# Substitutions in a minibinder against Immunity protein 26

The target is Immunity protein 26 from Paenibacillaceae, possibly a single domain of it.

Target sequence: MGISKKNRRKIIRQGKVFYWYVNPDYDDAGKIKVHILSEDKKFIVAYEIGQVSRMGKSPYLVVIGQEFNGYSLQRTGYIRAWTPAWDDFPATPLLVGKIIDWCYSEKQEIVLVDWKGELISGV

Starting binder sequence: SGEFSEEEREEMAQIIEDANDIADFLAFDYDDEEEVDEMIDIFVDLLRRNPALADALARAYRTDPRFRAKFSSPARRRQFRRLLAKYRASQ

Predicted starting complex, target first:
Amino acid sequence: MGISKKNRRKIIRQGKVFYWYVNPDYDDAGKIKVHILSEDKKFIVAYEIGQVSRMGKSPYLVVIGQEFNGYSLQRTGYIRAWTPAWDDFPATPLLVGKIIDWCYSEKQEIVLVDWKGELISGV
Amino acid sequence: SGEFSEEEREEMAQIIEDANDIADFLAFDYDDEEEVDEMIDIFVDLLRRNPALADALARAYRTDPRFRAKFSSPARRRQFRRLLAKYRASQ
């Protein structure tokens, strides 16, 4: 049994069971991320909370799992993509639901970015 | 050459961020060992496709106290070691 671990939480969206967990706030970079994973492990996403409050930057998330509508992860299975600007502080079930719903939604365009949230040059 | 280019530094930073996300998912509060094993297998497959990421995980654990803090419990340290050991055995 983990004594200092954070409890995971459960949410049902898109007819599927998801679990989510917020990492401890002891990193000296100050990053706090919500991690979301489906019960079948096909959806695996991380989102740093509080991105929208940083003026002039488009928020993004990390997609590790194979389920993300509008993009195929056949090569690496690890991309970063711009997200809508949600009310993203603090981490809440409402935010988690919006992240999940958006990831499965039909999207007009997927914008890929690097670890700083900046557009990726062509490959 | 003895200096890293800006492009090389950016690539290294991205790999370390990816390694941090994997570490955070290993710290996830799973229900049982079957669920943990399933996640380890998923990440082994990811590492097999991204060997630099495997190297970054091992390096970060060895050299970065903040990264090591993600594995504060014996169970989390065991899970991390299982991931790397299973990856190495799959080579």

All structures and binding effects here are model predictions, and none is an experimental finding.

## The binder's central loop and neighboring helices

Round 1 makes F25R/D29L in the starting binder. Its Phe25 rests on target His35, Leu37, Ile44, Val45 and Ile64, and its Asp29 backbone hydrogen-bonds to target Arg8. Can you tell me whether the pair improves or worsens predicted binding?

It worsens it. The pose shifts, Arg25 keeps only target His35 and Ile64, and Leu29 finds no lasting partner. A charged side chain probably suits this largely nonpolar patch poorly, though either substitution could contribute.

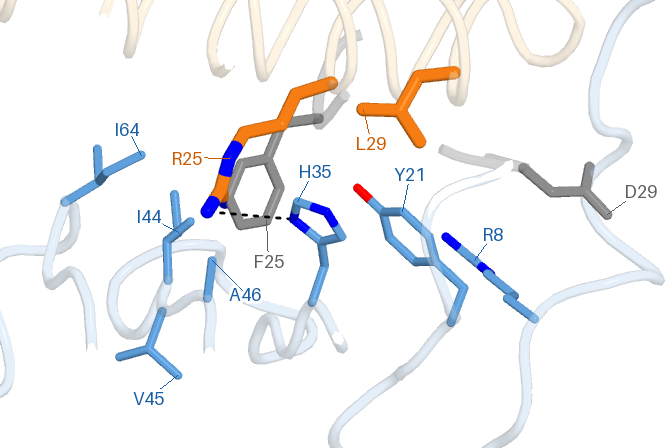
F25R/D29L near target Arg8, His35, Ile44 and Ile64, with old side chains gray, new ones orange and target residues blue. Each close-up shows one of several predicted models, with close polar atoms joined by dashes; the text goes by what most predictions agree on, which may be fewer bonds.

Round 2 tries F43D/L46M in the binder's second helix, where Phe43 grazes target Ile64 and Leu46 lies against target Tyr78. True or false: this would cost the binder some predicted binding.

True, predicted binding is lost. The binder docks differently, with Asp43 forming a salt bridge to target Lys41 and Met46 meeting target Ile44. The original hydrophobic pair may help set the helix's position.

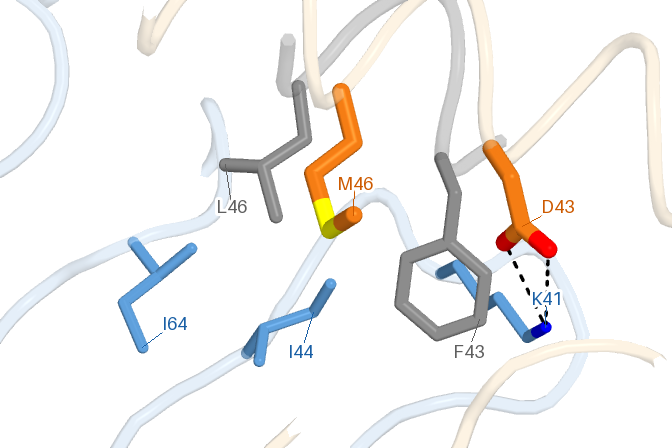
F43D/L46M near target Lys41, Ile44 and Ile64, with the old binder laid onto the new pose.

Round 3 brings M39Q/A69F. Binder Met39 leans on target Lys41, while binder Ala69 has no regular contact with the target. Does the pair improve predicted binding, or is it a liability?

It's a predicted liability. Gln39 still meets target Lys41 and Phe69 gains no partner, so the contacts do not explain the loss.

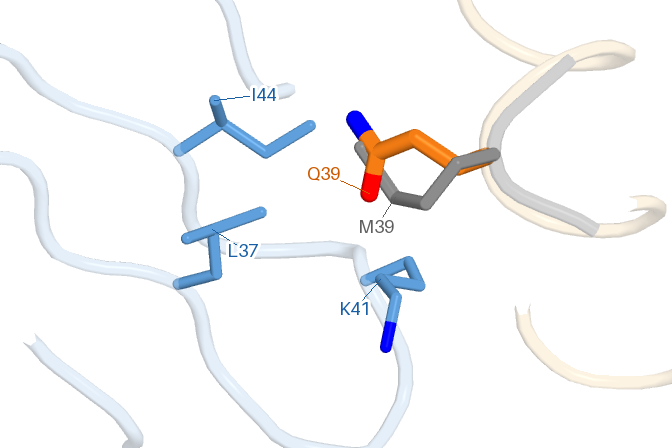
M39Q beside target Leu37, Lys41 and Ile44.

Round 4 tests D29E/A69E, lengthening the loop residue whose backbone bonds to target Arg8 and charging one that has no target partner. Could this cost the binder some of its modelled grip?

No, the modelled grip stays about as before, and the parent sequence is kept. Glu29 trades the hydrogen bond for contact with target Lys6, Glu69 stays out of the interface, and binder Phe25 loses target Val45. That hydrogen bond seems dispensable.

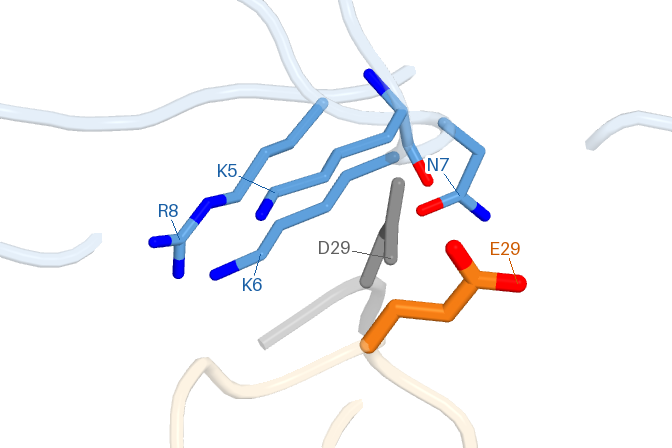
D29E beside target Lys5, Lys6, Asn7 and Arg8.

Round 5 makes D29W/E38S. Binder Asp29 has its backbone bond to target Arg8, and binder Glu38 sits against target Lys41. Can you tell me whether predicted binding improves or worsens?

It worsens. Trp29 settles against target Arg8, Tyr19 and Leu37, but Ser38 hardly reaches target Lys41, and binder Asp31 and Glu35 lose their salt bridges to target Arg8. The new packing may not repay those losses.

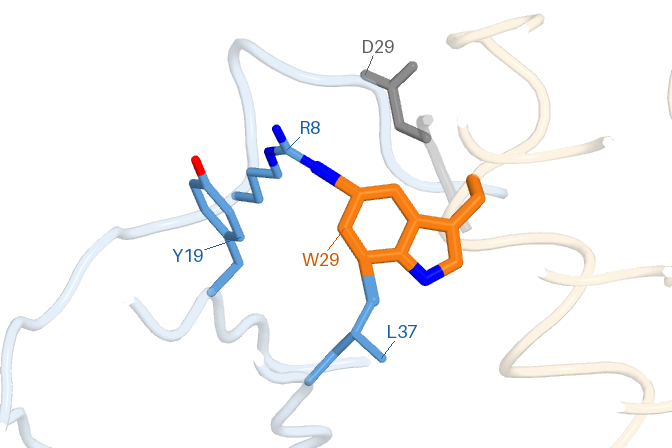
D29W near target Arg8, Tyr19 and Leu37, with the old binder laid onto the new pose.

Round 6 tries F25T alone, replacing the binder ring that spans target His35, Leu37, Ile44, Val45 and Ile64. True or false: this would cost some predicted binding.

True, predicted binding falls. Thr25 only brushes target Tyr21, His35, Ile44 and Ile64, and binder Asp29 loses its bond to target Arg8. Threonine is probably too small to cover the patch.

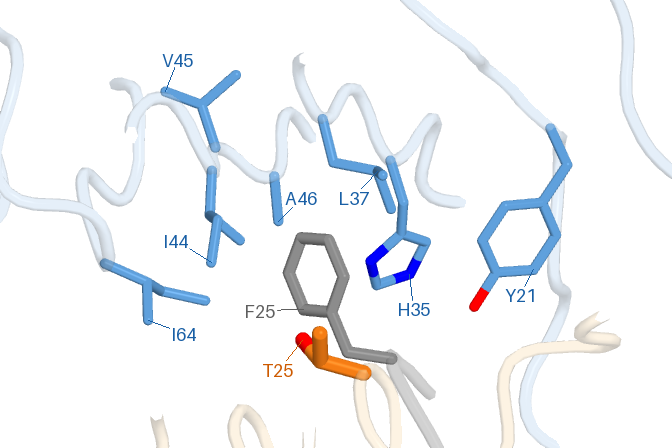
F25T among target Tyr21, His35, Leu37, Ile44, Val45 and Ile64.

## Charged residues on the binder's helices

Round 7 brings E17H/D18M. Binder Glu17 forms salt bridges with target Lys31 and Lys33 and touches target Trp115, while binder Asp18 pairs with target Arg80 and touches target Tyr78. Does this improve predicted binding, or is it a liability?

It improves predicted binding, and both substitutions enter the parent sequence. The salt bridges go, but His17 stays on target Trp115 and Met18 on target Tyr78. Binder Gln14 gains hydrogen bonds to target Arg80 and the Trp115 backbone. Uncharged side chains may suit these aromatic neighbors better, though the credit cannot be divided.

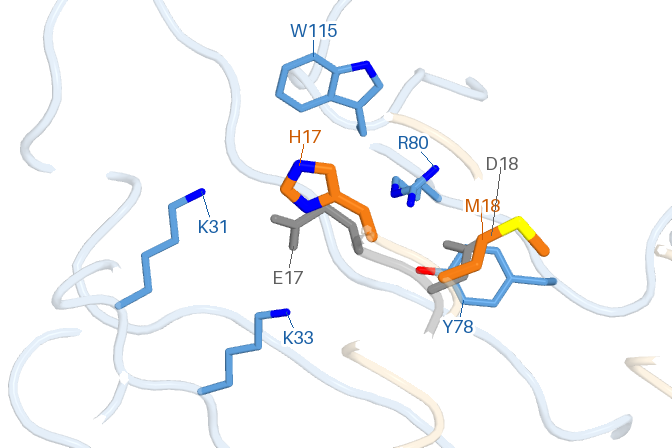
E17H/D18M near target Lys31, Lys33, Tyr78, Arg80 and Trp115.

Round 8 tests E35K, reversing the charge of a residue that forms salt bridges with target Arg8 and Lys41. Could this cost the binder some of its modelled grip?

Yes, the modelled grip loosens. Lys35 loses both bridges and scarcely meets target Lys41, probably because like charges now face each other.

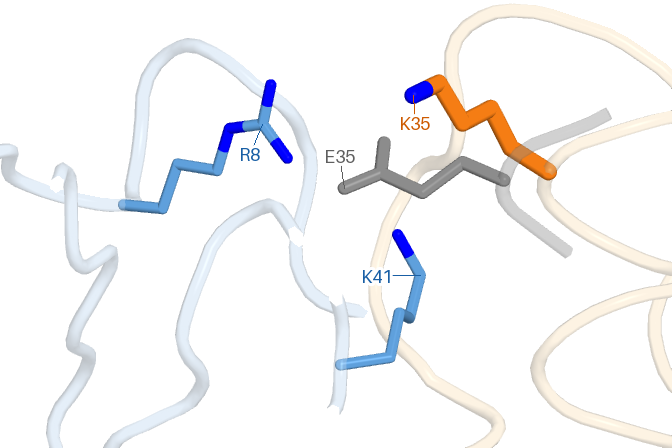
E35K beside target Arg8 and Lys41.

## Around target His35

Round 9 makes D24A. Binder Asp24 lies against target His35 and near the similarly charged target Asp27. Can you tell me whether this improves or worsens predicted binding?

Neither; it looks neutral, and the parent sequence stands. Ala24 still touches target His35, which gains a hydrogen bond from binder Asp21. Relief from repulsion may offset packing lost elsewhere, including binder Met39 on target Ile44.

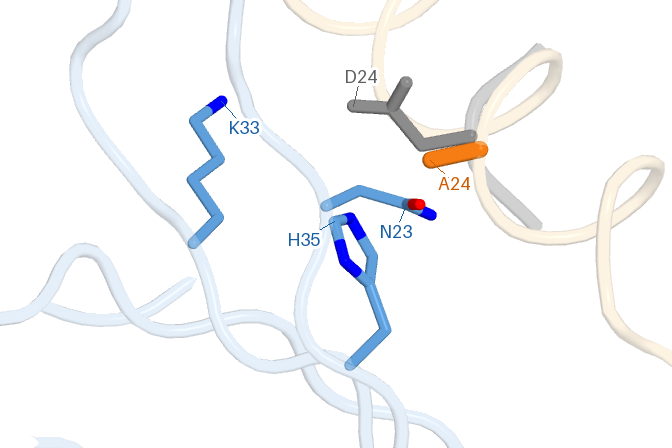
D24A near target Asn23, Lys33 and His35.

Round 10 tries D24A/Y30S. Binder Asp24 touches target His35, while binder Tyr30 rests on target Leu37 and bonds through its backbone to target Lys6. True or false: the pair would cost some predicted binding.

True, predicted binding is lost. Ala24 keeps target His35, but Ser30 merely skims target Arg8, and neighboring loop contacts disappear. Since D24A alone is neutral, Y30S is the likely cause, perhaps because the ring braces the binder's loop.

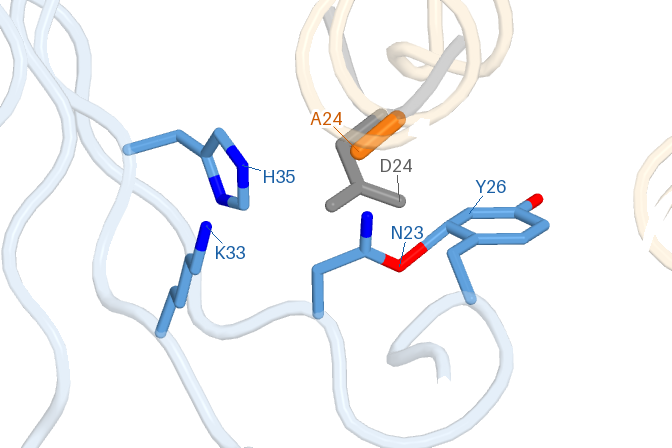
D24A near target Asn23, Tyr26, Lys33 and His35.

Round 11 brings F25T/L46N. Binder Phe25 covers the target patch around His35, Ile44 and Ile64, and binder Leu46 lies on target Gly77 and Tyr78. Does this improve predicted binding, or is it a liability?

It's a large predicted liability. Thr25 only grazes target His35, Ile44 and Ile64, and Asn46 does likewise at target Ile64 and Gly77. The drop exceeds that of F25T alone on the earlier parent sequence, suggesting that Leu46 also supplies useful hydrophobic packing.

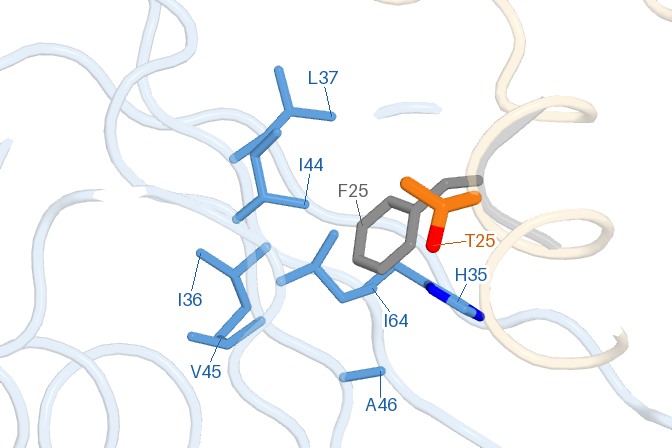
F25T among target His35, Leu37, Ile44, Val45, Ala46 and Ile64.

Round 12 tests H17P/D24E. Binder His17 touches target Trp115, and binder Asp24 sits on target His35, near target Asp27. Could the pair cost some modelled grip?

No, the modelled grip is much as before, and neither substitution is kept. Pro17 still meets target Trp115 and Glu24 touches target Asn23 and His35, though binder Glu10 loses its salt bridge to target Lys116. Proline usually strains a helix, but the preserved packing may be enough here.

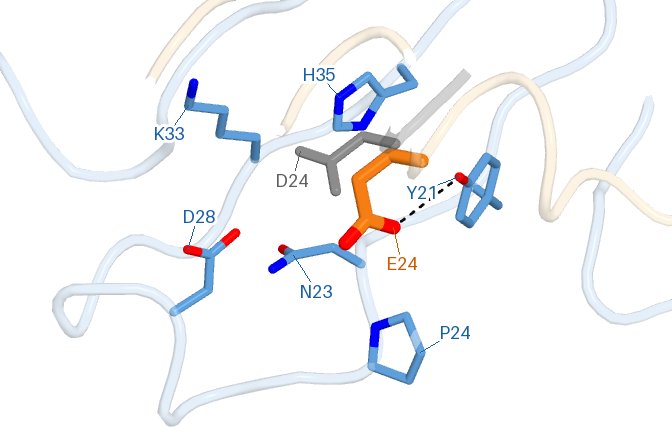
D24E near target Tyr21, Asn23, Asp28, Lys33 and His35.

Round 13 makes F25M/Y30D. Binder Phe25 fills the nonpolar patch beside target His35, and binder Tyr30 contacts target Lys6 and Leu37. Can you tell me whether predicted binding improves or worsens?

It worsens. Met25 retains only target His35 and Ile64, while Asp30 turns to target Lys5 and nearby binder residues pick up target Ile3. Methionine may lack the ring's breadth, though losing Tyr30 could also account for the result.

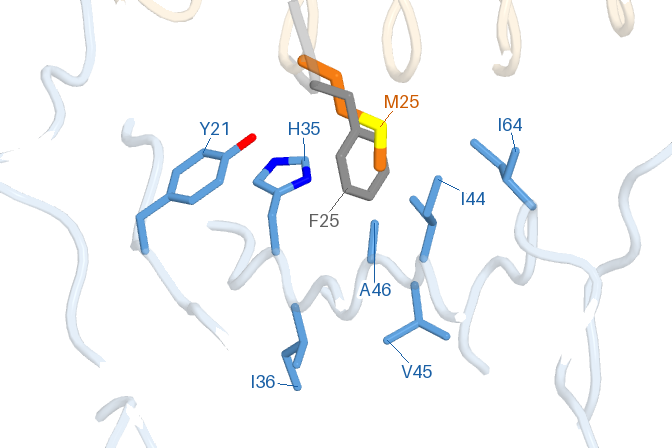
F25M among target Tyr21, His35, Ile44, Val45, Ala46 and Ile64.

Round 14 tries F25W/Y30R, again replacing the binder's Phe25 on the patch beside target His35 and its Tyr30 on target Lys6 and Leu37. True or false: this would cost some predicted binding.

True, predicted binding drops. Trp25 makes only glancing contact with target Tyr21 and Leu37, and Arg30 with target Lys5 and Tyr21. Binder Phe28 also loses target Tyr19 and Trp20. Tryptophan may be too bulky to seat properly, but its effect cannot be separated from that of Y30R.

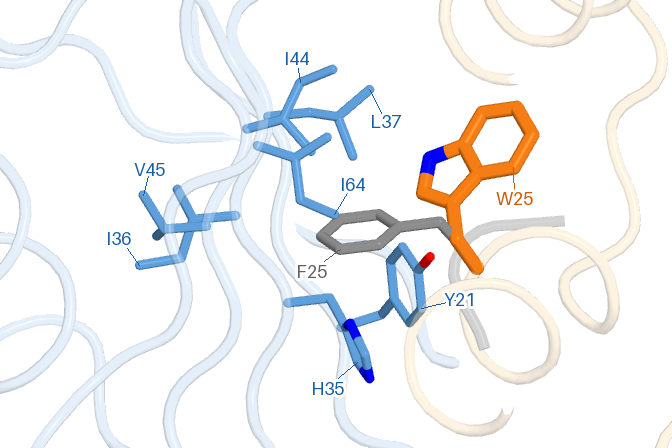
F25W among target Tyr21, His35, Leu37, Ile44, Val45 and Ile64.

## Along the binder's first helix and into its loop

Round 15 brings Q14E. Binder Gln14 hydrogen-bonds to target Arg80 and to the backbone of target Trp115, against which it also rests. Does this improve predicted binding, or is it a liability?

It improves predicted binding, and Q14E joins the parent sequence. Glu14 keeps the Trp115 contacts and forms a salt bridge with target Arg80. That pairing apparently outweighs the like charge of nearby target Asp114.

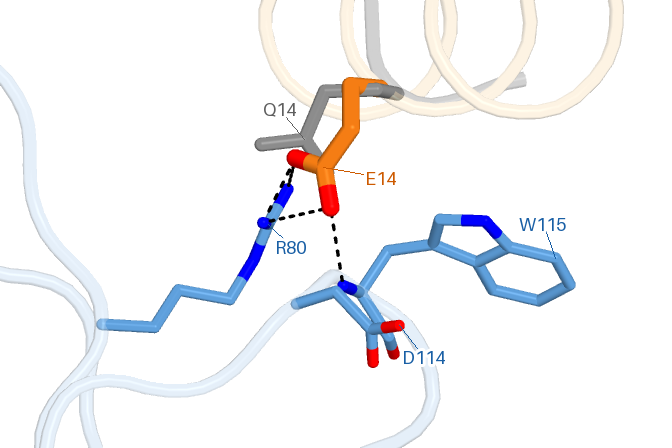
Q14E beside target Arg80, Asp114 and Trp115.

Round 16 tests E6P, early in the first helix, where binder Glu6 has no consistent target contact. Could this cost some modelled grip?

No, the modelled grip is about the same, and the parent sequence is unchanged. Pro6 is also clear of the target, and the start of a helix often accommodates proline.

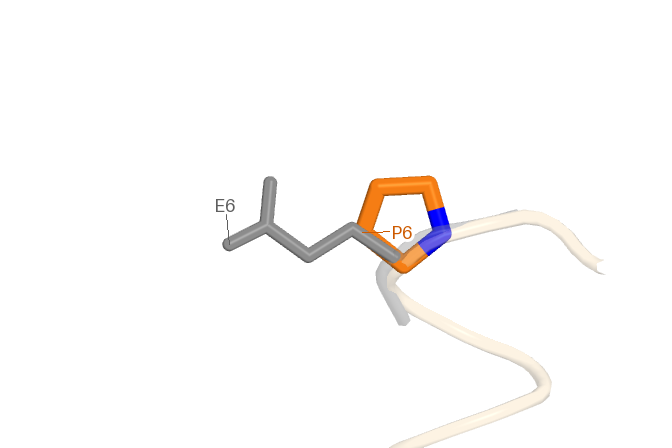
E6P, with no target residue close enough to draw.

Round 17 makes D21V/F28Y. Binder Asp21 pairs with target Lys33 and hydrogen-bonds to target Tyr78, while binder Phe28 nestles among target Arg8, Tyr19, Trp20, Tyr21, His35 and Leu37. Can you tell me whether predicted binding improves or worsens?

It improves, and both substitutions are carried forward. Val21 reaches target Val62. Tyr28 keeps target Arg8 and Tyr21 and adds a hydrogen bond to the Arg8 backbone. Binder Glu14 and His17 gain hydrogen bonds to target Tyr78 and Tyr60, respectively. The new nonpolar contact and these bonds may outweigh what is lost, but neither substitution is tested alone.

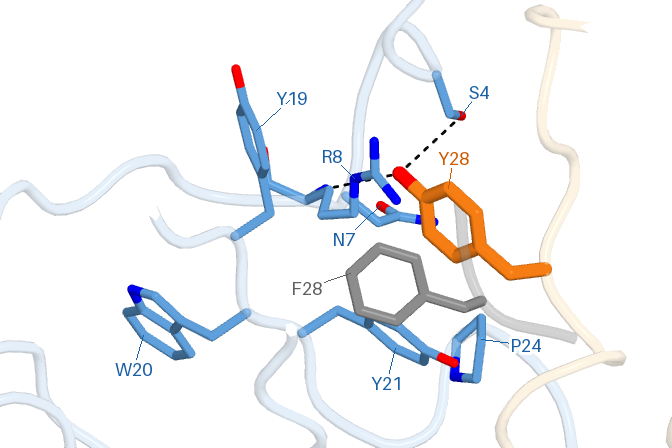
F28Y near target Arg8, Tyr19, Trp20 and Tyr21.

Round 18 tries D24N/Y28I. Binder Asp24 now pairs with target Lys33, hydrogen-bonds to target Tyr21 and Tyr26, touches target His35 and lies near target Asp28. Binder Tyr28 holds target Arg8 and Tyr21. True or false: this would cost some predicted binding.

False; predicted binding is retained, and the parent sequence stays. Asn24 keeps only target His35, and Ile28 only target Tyr21. A new salt bridge from binder Asp31 to target Arg8, with less repulsion from target Asp28, may compensate.

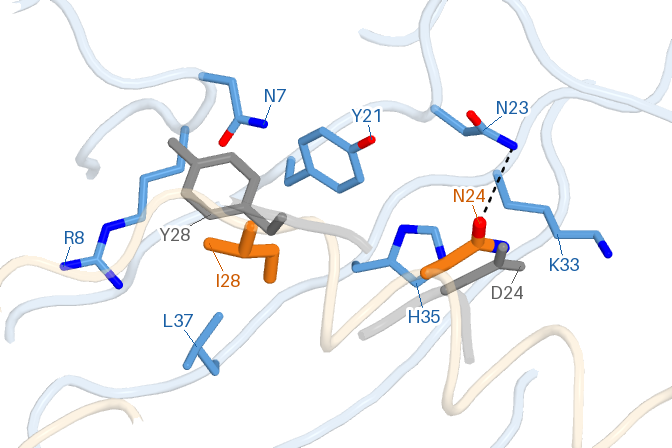
D24N/Y28I near target Arg8, Tyr21, Lys33 and His35.

## The complete interface

The best design comes from round 17 and carries Q14E/E17H/D18M/D21V/F28Y. It is predicted to bind far better than the starting binder, with a confidently modelled interface.

Final binder sequence: SGEFSEEEREEMAEIIHMANVIADFLAYDYDDEEEVDEMIDIFVDLLRRNPALADALARAYRTDPRFRAKFSSPARRRQFRRLLAKYRASQ

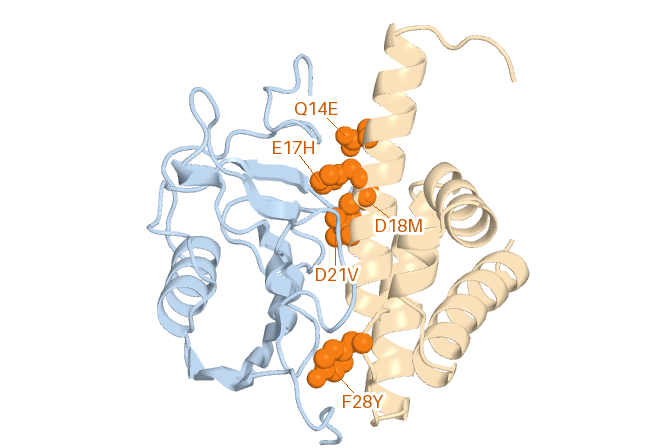
The whole final complex, with the target pale blue, the binder pale orange and side chains that differ from the start as orange spheres.

The predictions favor a hydrophobic center, with binder Phe25 spread over target His35, Leu37, Ile44, Val45, Ala46 and Ile64. Every variant that replaces it fares worse, although only threonine is tested alone. Binder Met18, Val21, Phe43 and Leu46 extend this nonpolar surface across target Val62, Ile64 and Tyr78, and Tyr30 appears worth keeping in the loop.

Around that center, the predictions favor selectively placed acids: binder Glu14 facing target Arg80, and binder Glu35 facing target Arg8 and Lys41. Salt bridges are not valuable everywhere, since the acids at binder positions 17, 18 and 21 give way to uncharged residues in improved designs. Binder positions 6, 17, 24 and 28 allow some variety, with the last three keeping contact with target Trp115, His35 and Tyr21, respectively. The changes to avoid, by these predictions, are replacing Phe25, stripping the ring from Tyr30, making positions 43 or 46 polar, and putting a positive charge at position 35.